# Fitting a nanobody to an ATP synthase subunit

How can a binder grip a surface where greasy side chains alternate with polar ones? At this site, tryptophan and isoleucine offered nonpolar surface, while nearby glutamate, amide side chains and strand backbone needed hydrogen-bond partners wherever water was displaced. The target was a bacterial ATP synthase F1 complex delta/epsilon subunit N-terminal domain-containing protein.

Target sequence: MELVISSPLQRNVHDVAWVELNSDVGNLIIQPSHAPMVIALKRDSQVIYGLMSGKQDTITVVSGIAHVTRESVLLLVV

Starting nanobody: QVQLVESGGGLVQVGGSLRLSCVVSGSVSNILFIGWYRQAPGKRREMVADIYDDGILNYAGSVKGRFTISRDNAKKTSYLQMNNVKPEDTGVYYCRLAAWRSYWGQGTQVTVSS

In silico complex, binder last:
Amino acid sequence: MELVISSPLQRNVHDVAWVELNSDVGNLIIQPSHAPMVIALKRDSQVIYGLMSGKQDTITVVSGIAHVTRESVLLLVV
Amino acid sequence: QVQLVESGGGLVQVGGSLRLSCVVSGSVSNILFIGWYRQAPGKRREMVADIYDDGILNYAGSVKGRFTISRDNAKKTSYLQMNNVKPEDTGVYYCRLAAWRSYWGQGTQVTVSS
């Protein structure tokens, strides 16, 4: 599954096994073939993802949205 | 409904061994993995080890070769065997169950003394 992290200054692309999102309505984990959706990310929250290697990484987002498809997660963040 | 309870923490001497347990109660479907994390004071929580539902194991580089994650599905329990502990292993150890969301335990303190 492709994770795209797009901010004003940079754009990063990762091949991931899962993405963990935090929204105002709760925590959720996105895996490949997740139903399409758009989620508003909670302010000053963490996005956590598992790389295909088994390593995990974390970013902190001030605000943004996640656009989830069955094959990808696009984060538009600051 | 889903609860994770860690146990087995405590004081251990440098070079010693300790085994942590995480008991899962309640029902959850589509489990992705069970993992162990730790947090030292003033630091971010970090991944230590995880075991995926398909049996794949991952370890942080700082613990590889010293720690072993395992599970007993009949007891709904995950174990973290900590061998040859070092002062930098001190912290609160948390169990995490990753499924449709993350579930976390309350943590168990591990303190490594010289």
């Amino acid at each position: 599954m492709e994770l795209v992290i797009s901010s004003p200054l940079q754009r990063n692309v990762h091949d991931v096994a899962w993405v963990e999102l935090n929204s105002d309505v709760g925590n959720l984990i996105i895996q490949p073939s997740h139903a399409p959706m758009v989620i508003a990310l909670k302010r000053d929250s963490q996005v956590i993802y598992g790389l295909m290697s088994g390593k995990q990484d974390t970013i902190t987002v001030v605000s943004g949205i996640a656009h989830v498809t069955r094959e990808s997660v696009l984060l538009l963040v600051v | 409904q889903v609860q994770l309870v860690e146990s087995g923490g405590g004081l251990v001497q440098v070079g010693g061994s300790l085994r942590l347990s995480c008991v899962v109660s309640g029902s959850v479907s589509n489990i992705l993995f069970i993992g162990w994390y730790r947090q030292a004071p003033g630091k971010r929580r970090e991944m230590v080890a995880d075991i995926y539902d398909d049996g794949i194991l991952n370890y942080a580089g700082s613990v590889k070769g010293r720690f072993t994650i395992s599970r007993d599905n009949a007891k709904k329990t995950s174990y973290l065997q900590m061998n040859n502990v070092k002062p930098e292993d001190t912290g609160v150890y948390y169990c995490r169950l990753a499924a449709w969301r993350s579930y976390w335990g309350q943590g168990t303190q591990v303190t490594v003394s010289s």

All structures were modelled, and each verdict on binding was a prediction drawn from a modelled interface rather than a measurement.

Each step made a few swaps in the current lead, the best design up to that point, and was compared with it. CDR1, CDR2 and CDR3 are the nanobody's binding loops. Numbering runs sequentially along each chain, and residues belong to the binder unless identified as the target's.

## 1. N58->L, R96->S, W100->Y

With N58->L in CDR2 and R96->S and W100->Y in CDR3, computed binding went down sharply. R96 had formed a salt bridge with target E20, W100 had paired backbones with target I29, and N58 had grazed target S53 and G54. The variant could not be placed reliably. Losing the charge pair was a plausible cause, although it was not tested alone.

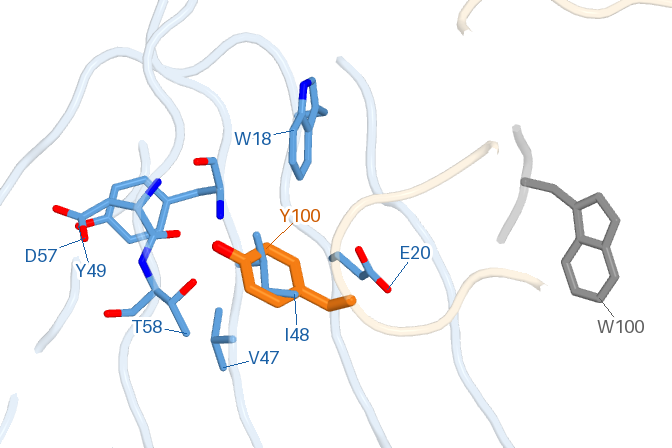
W100->Y overlaid on the starting pose near target W18, E20 and Y49, with the old side chain gray, the new one orange and target residues blue. Each close-up shows one of several predicted models, with close polar atoms joined by dashes; the text follows the consensus of the predictions, so the two can differ.

## 2. L32->F, A99->G

Pairing L32->F in CDR1 with A99->G in CDR3 was strongly disfavored by the calculation. L32 had nestled against target W18 and Q31, while A99 had only brushed target I29 and Q31. No dependable complex emerged. Phenylalanine may have been too bulky for leucine's place, and glycine may have loosened CDR3.

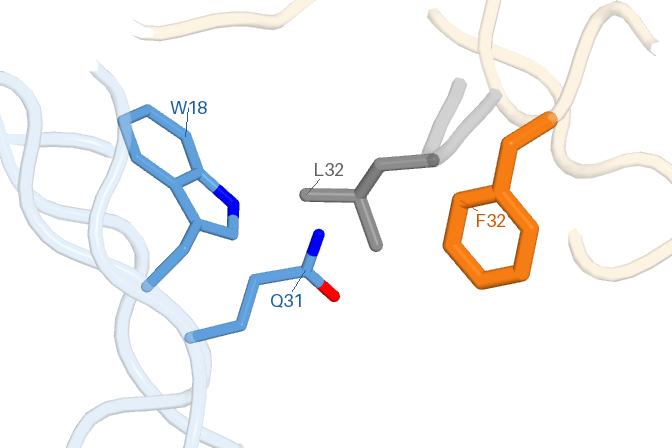
L32->F overlaid on the starting pose beside target W18 and Q31.

## 3. N30->S, L32->D

The CDR1 swaps N30->S and L32->D came out far behind in the prediction, leaving the binder's position uncertain. N30 had little contact to lose, merely skimming target Q31. Suspicion therefore fell on aspartate, which would put a water-loving charge where leucine had covered the ring of target W18.

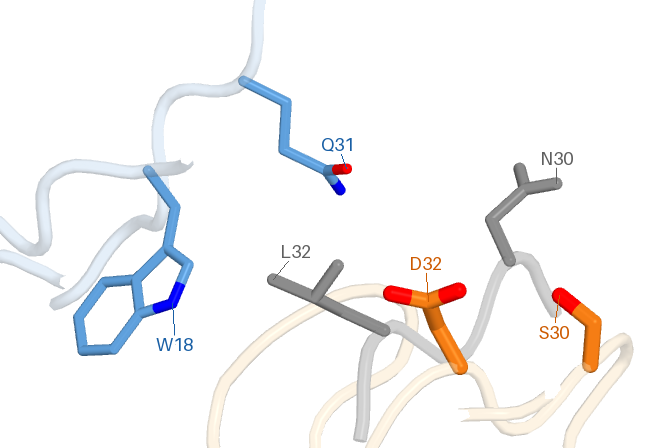
L32->D and N30->S overlaid on the starting pose near target W18 and Q31.

## 4. N30->R, I31->P, N58->Y

Computed binding went up with N30->R and I31->P in CDR1 and N58->Y in CDR2. Both asparagines had been marginal contacts. R30 now lay against target Q31 and made a backbone hydrogen bond to it, and Y58 rested on target G54 and K55. Larger side chains apparently bridged gaps at the rim, where glycine lets a flat ring approach the backbone.

Position 31 had no lasting contact before or after, though proline may have stiffened the loop. All three swaps entered the current lead, their individual contributions unresolved.

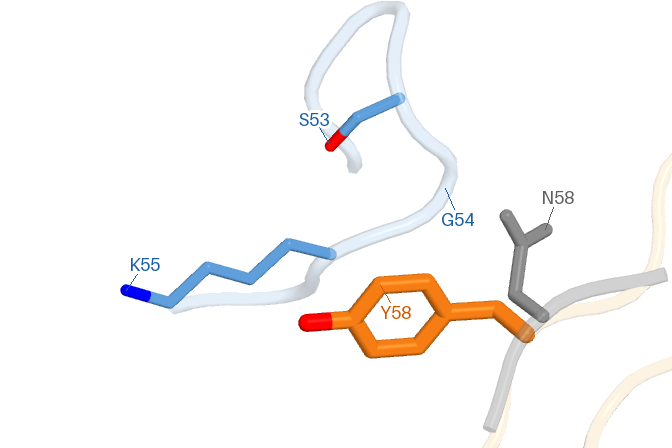
N58->Y beside target S53, G54 and K55.

## 5. Y52->L, Y58->F

A variant carrying Y52->L and Y58->F, both in CDR2, was predicted to bind far worse. Y52 had hydrogen-bonded to target W18 and leaned on target G54, while Y58 had covered target G54 and K55. The new arrangement was unreliable. Leucine lacks both ring and hydroxyl, making it a likelier culprit than phenylalanine, which keeps the ring.

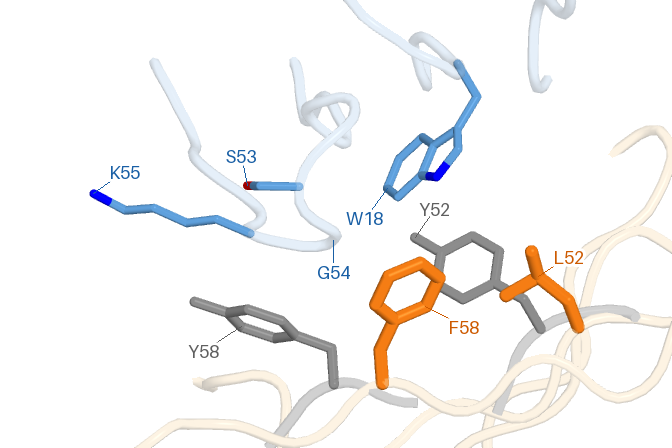
Y58->F and Y52->L with target W18, S53, G54 and K55.

## 6. R101->E, S102->M

In CDR3, R101->E with S102->M was computed to be highly unfavorable, and no trustworthy fit was found. R101 had rested against target N27. S102 had hydrogen-bonded to target E20 and made a backbone bond to target N27. Methionine cannot replace serine's hydroxyl as a donor, and the added glutamate may have been repelled by target E20.

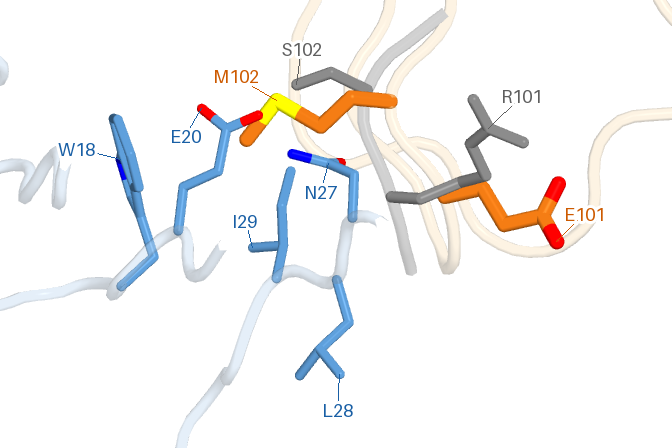
S102->M and R101->E overlaid on the lead's pose near target E20, N27 and I29.

## 7. L32->F, D50->E, Y52->M

Computed binding fell steeply when L32->F accompanied the CDR2 swaps D50->E and Y52->M. L32 and Y52 had both engaged target W18, and D50 had hydrogen-bonded to target Q56. Without a credible pose, the cause stayed open: altered packing, the missing tyrosine hydroxyl or an overlong acid could each have contributed.

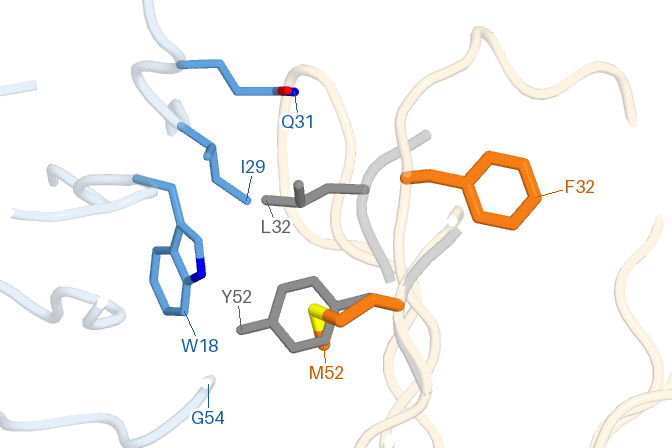
Y52->M and L32->F overlaid on the lead's pose near target W18, Q31 and G54.

## 8. L32->W, Y52->R

The calculation heavily disfavored L32->W with Y52->R and settled on no clear placement. Leucine's packing on target W18 and Q31 and tyrosine's hydrogen bond to target W18 were again at stake. Tryptophan and arginine can both stack on aromatic rings, but that takes suitable room and orientation, which may have been lacking.

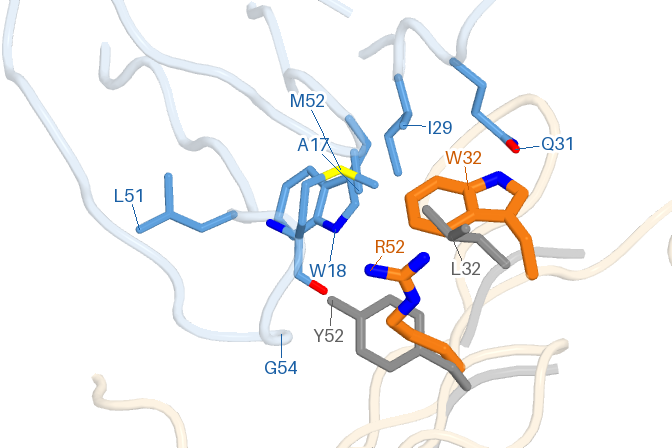
L32->W and Y52->R overlaid on the lead's pose around target W18, Q31 and G54.

## 9. R30->L, D50->V, R101->K

Computed binding was essentially unchanged by R30->L, D50->V and R101->K, so the current lead was retained. L30 gave up arginine's hold on target Q31, and V50 scarcely reached target Q56, aspartate's former hydrogen-bond partner. K101 lay against target N27 as arginine had. Meanwhile Y52 gained a hydrogen bond to the backbone of target G54, perhaps offsetting the losses.

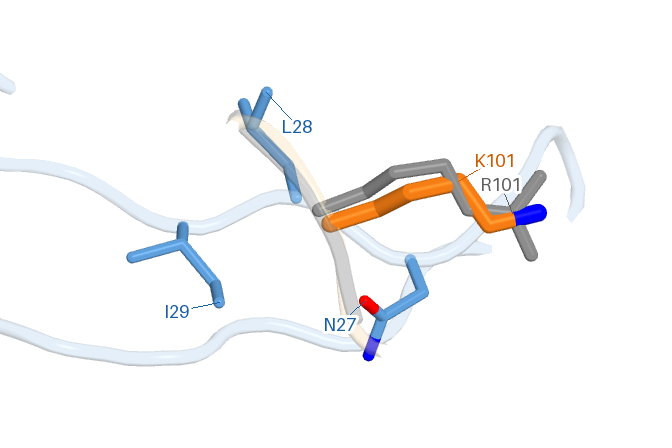
R101->K alongside target N27, L28 and I29.

## 10. I56->A, W100->D

Combining I56->A in CDR2 with W100->D in CDR3 came out ahead in the prediction, and both swaps joined the current lead. A56 lost isoleucine's faint contact with target M52 and S53, while D100 kept the backbone-to-backbone hydrogen bond with target I29. These contacts did not explain the gain. Shedding poorly buried hydrophobic bulk was one possibility.

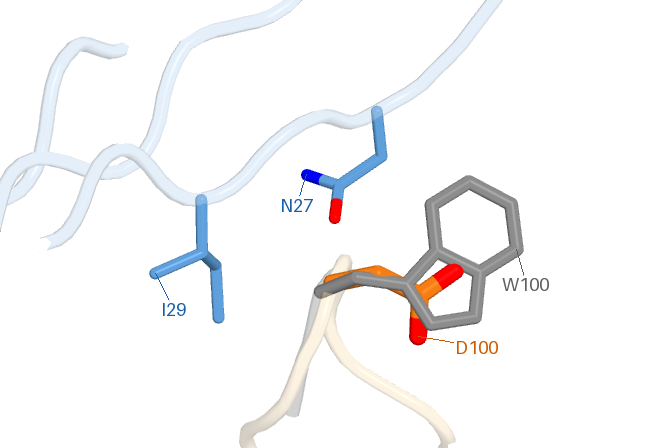
W100->D next to target N27 and I29.

## 11. R30->N, Y58->N, S102->A

Together, R30->N, Y58->N and S102->A sent computed binding far down. N30 kept the backbone bond to target Q31 but lost arginine's packing there, along with the lead's hydrogen bond to the backbone of target P32. N58 stayed against target G54, trading tyrosine's contact with target S53 for a bond to that glycine's backbone.

A102 kept the backbone bond to target N27 but had no hydroxyl for target E20. Preserving backbone bonds apparently could not make up for the side-chain losses.

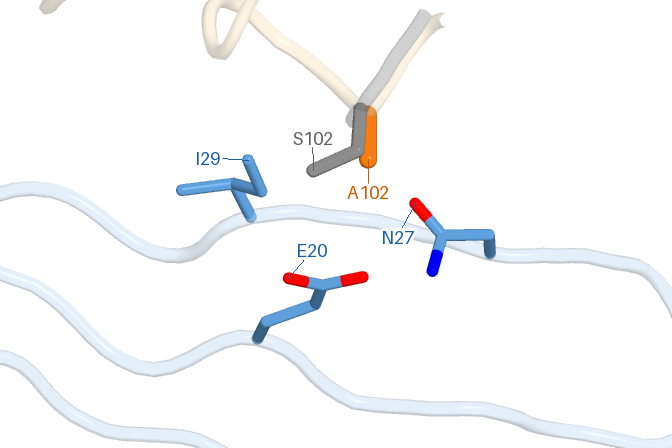
S102->A with target E20, N27 and I29.

## 12. R30->Q, Y52->S

The design with R30->Q and Y52->S was predicted to bind much worse and had no well-defined pose. In the current lead, R30 engaged target Q31 and P32, and Y52 both pressed against and hydrogen-bonded to target W18. Serine retained a hydroxyl, but probably lacked the reach and surface to stand in for tyrosine.

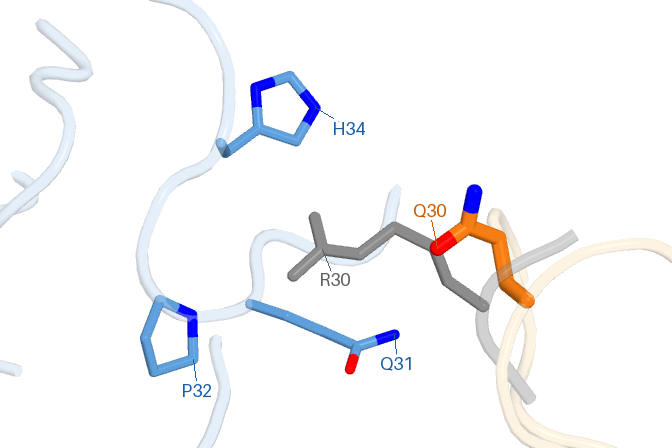
R30->Q overlaid on the lead's pose by target Q31, P32 and H34.

## 13. Y58->W, A99->S, S102->A

The swaps Y58->W, A99->S and S102->A were computed to be very unfavorable. Y58 had lain across target S53 and G54, A99 had made a backbone bond to target Q31, and S102 had bonded to target E20. The variant's contacts were too uncertain to interpret. Removing the S102 hydroxyl was a suspect shared with step 11, though tryptophan's bulk could also have mattered.

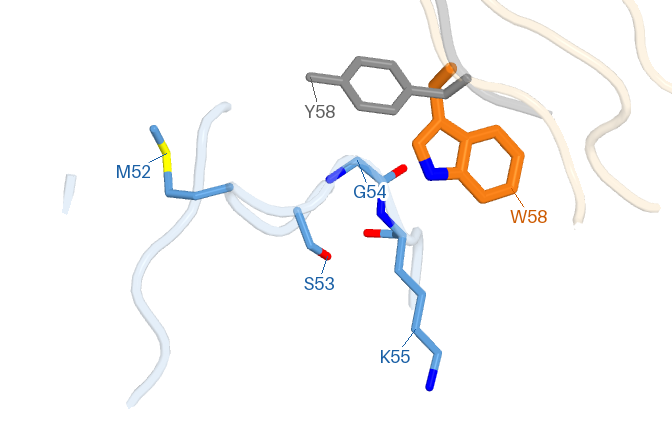
Y58->W near target M52, S53, G54 and K55.

## 14. R30->K, R101->Y

With R30->K and R101->Y, the binder came out behind in the prediction. Of arginine's contacts with target Q31 and P32, K30 kept only the backbone bond to the former. Y101 spread beyond target N27 to target G26 and L28, framework residues Y37 and M47 gained packing on target Q56, and the S102 bond to target N27 became backbone-to-backbone. The wider contact did not suffice, perhaps because lysine could not reproduce arginine's flat, hydrogen-bonding head at position 30.

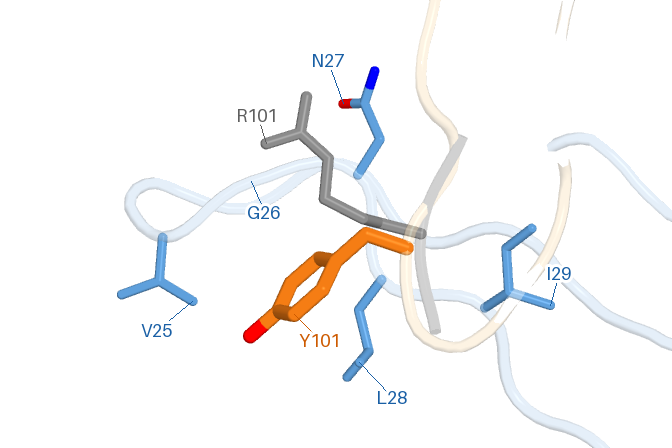
R101->Y beside target G26, N27 and L28.

## 15. R30->N, S102->N

Computed binding dropped a long way with R30->N and S102->N. N102 preserved serine's bonds to target E20 and N27, added a further bond to the latter, and packed against target N27 and I29. N30 again lost the packing on target Q31 and the bond to target P32. Either that loss dominated, or burying a larger amide at position 102 cost more than its contacts returned, among other possibilities.

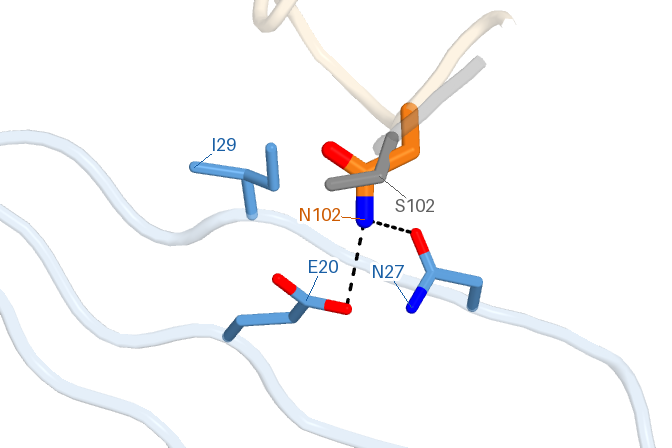
S102->N among target E20, N27 and I29.

## 16. F33->N, Y58->I, S102->K

The calculation strongly disfavored F33->N in CDR1 combined with Y58->I and S102->K, yielding no convincing complex. The swaps removed the rings that had covered target W18 and target S53 and G54, plus the hydroxyl facing target E20. Lysine could in principle pair with that glutamate, but may have been too long for serine's place.

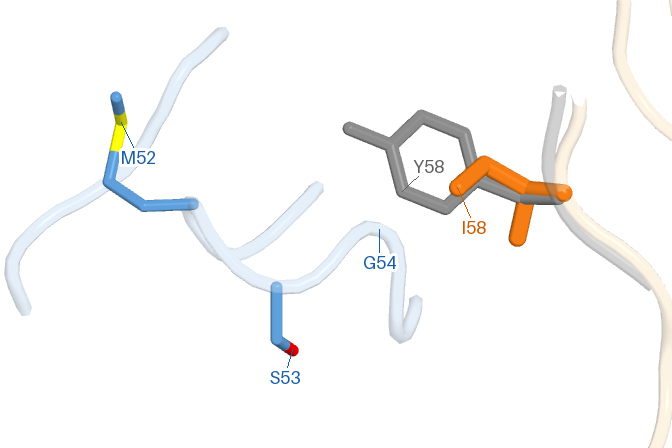
Y58->I overlaid on the lead's pose near target M52, S53 and G54.

## 17. D100->Q, S102->D

Shifting an acid along CDR3 through D100->Q and S102->D left the design far behind in the prediction, with its placement in doubt. The bond from position 100 to target I29 used only backbone atoms, which glutamine also offered. The likelier problem was D102, which replaced a hydrogen-bond donor to target E20 with a like charge.

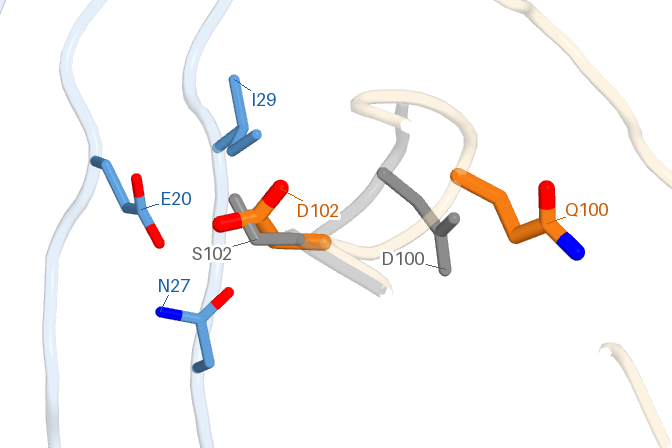
S102->D and D100->Q overlaid on the lead's pose with target E20, N27 and I29.

## 18. F33->L, A99->I, R101->Y

A binder bearing F33->L, A99->I and R101->Y was predicted to bind far worse and could not be positioned with confidence. The original residues had met target W18, Q31 and N27, respectively. Since Y101 had been compatible with a defined pose in step 14, the lost ring at position 33 or branched bulk at position 99 seemed more suspect.

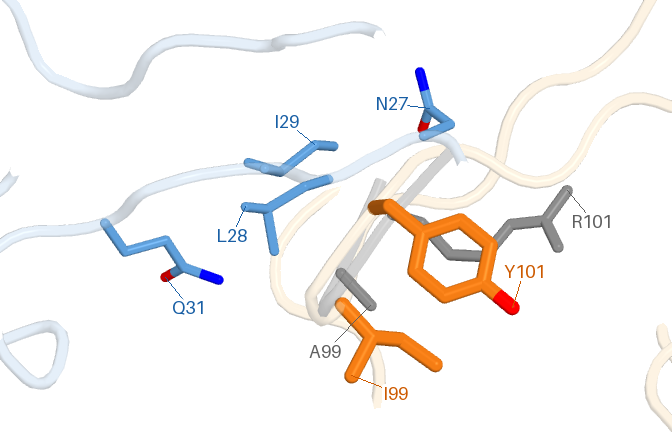
R101->Y and A99->I overlaid on the lead's pose near target N27, I29 and Q31.

## 19. L57->I, Y58->N, D100->S

Computed binding went down with L57->I and Y58->N in CDR2 and D100->S in CDR3. Position 57 still made no persistent contact, and S100 kept the backbone pairing with target I29. N58 touched target G54 but no longer target S53. Elsewhere, R30 lost its packing on target Q31 and R96 its hydrogen bond to target Q56, suggesting that local swaps had disturbed the wider interface.

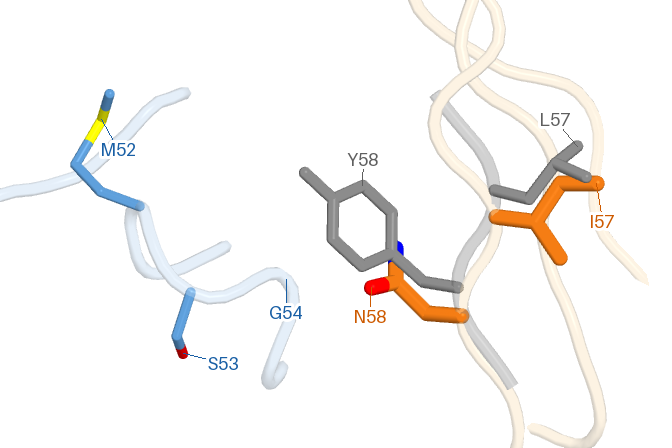
Y58->N and L57->I near target M52, S53 and G54.

## What this target wants from a binder

The best design was the lead from step 10, carrying N30->R, I31->P, I56->A, N58->Y and W100->D. It was predicted to bind far better than the starting nanobody, with moderate confidence in its modelled interface.

Final sequence: QVQLVESGGGLVQVGGSLRLSCVVSGSVSRPLFIGWYRQAPGKRREMVADIYDDGALYYAGSVKGRFTISRDNAKKTSYLQMNNVKPEDTGVYYCRLAADRSYWGQGTQVTVSS

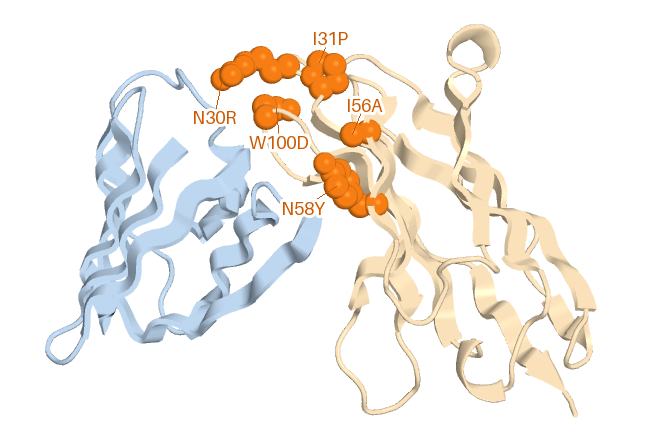
The whole final complex, with the target pale blue, the binder pale orange and side chains that differ from the start as orange spheres.

Because swaps always came in groups, preferences at single positions remain inferences. The predictions favored surrounding target W18 with leucine at 32, phenylalanine at 33 and a hydrogen-bonding tyrosine at 52. They favored meeting target E20 with the positive charge of R96 and the small hydroxyl of S102. At the rim, the preferred design had arginine at 30 reaching target Q31 and P32, and tyrosine at 58 lying over target S53 and G54.

Position 100 held target I29 through its backbone and needed no large ring. Y37 and D50 supplied polar partners for target Q56, and R101 a long side chain against target N27, although one combination replaced R30, D50 and R101 at no clear computed cost.

The calculations disfavored designs with aromatic bulk or an acid at 32, loss of the ring at 33, or replacement of either interface tyrosine in CDR2, R96 or S102. Extra contacts alone did not ensure better predicted binding: the favored designs preserved the partners of target W18 and E20 while extending the rim.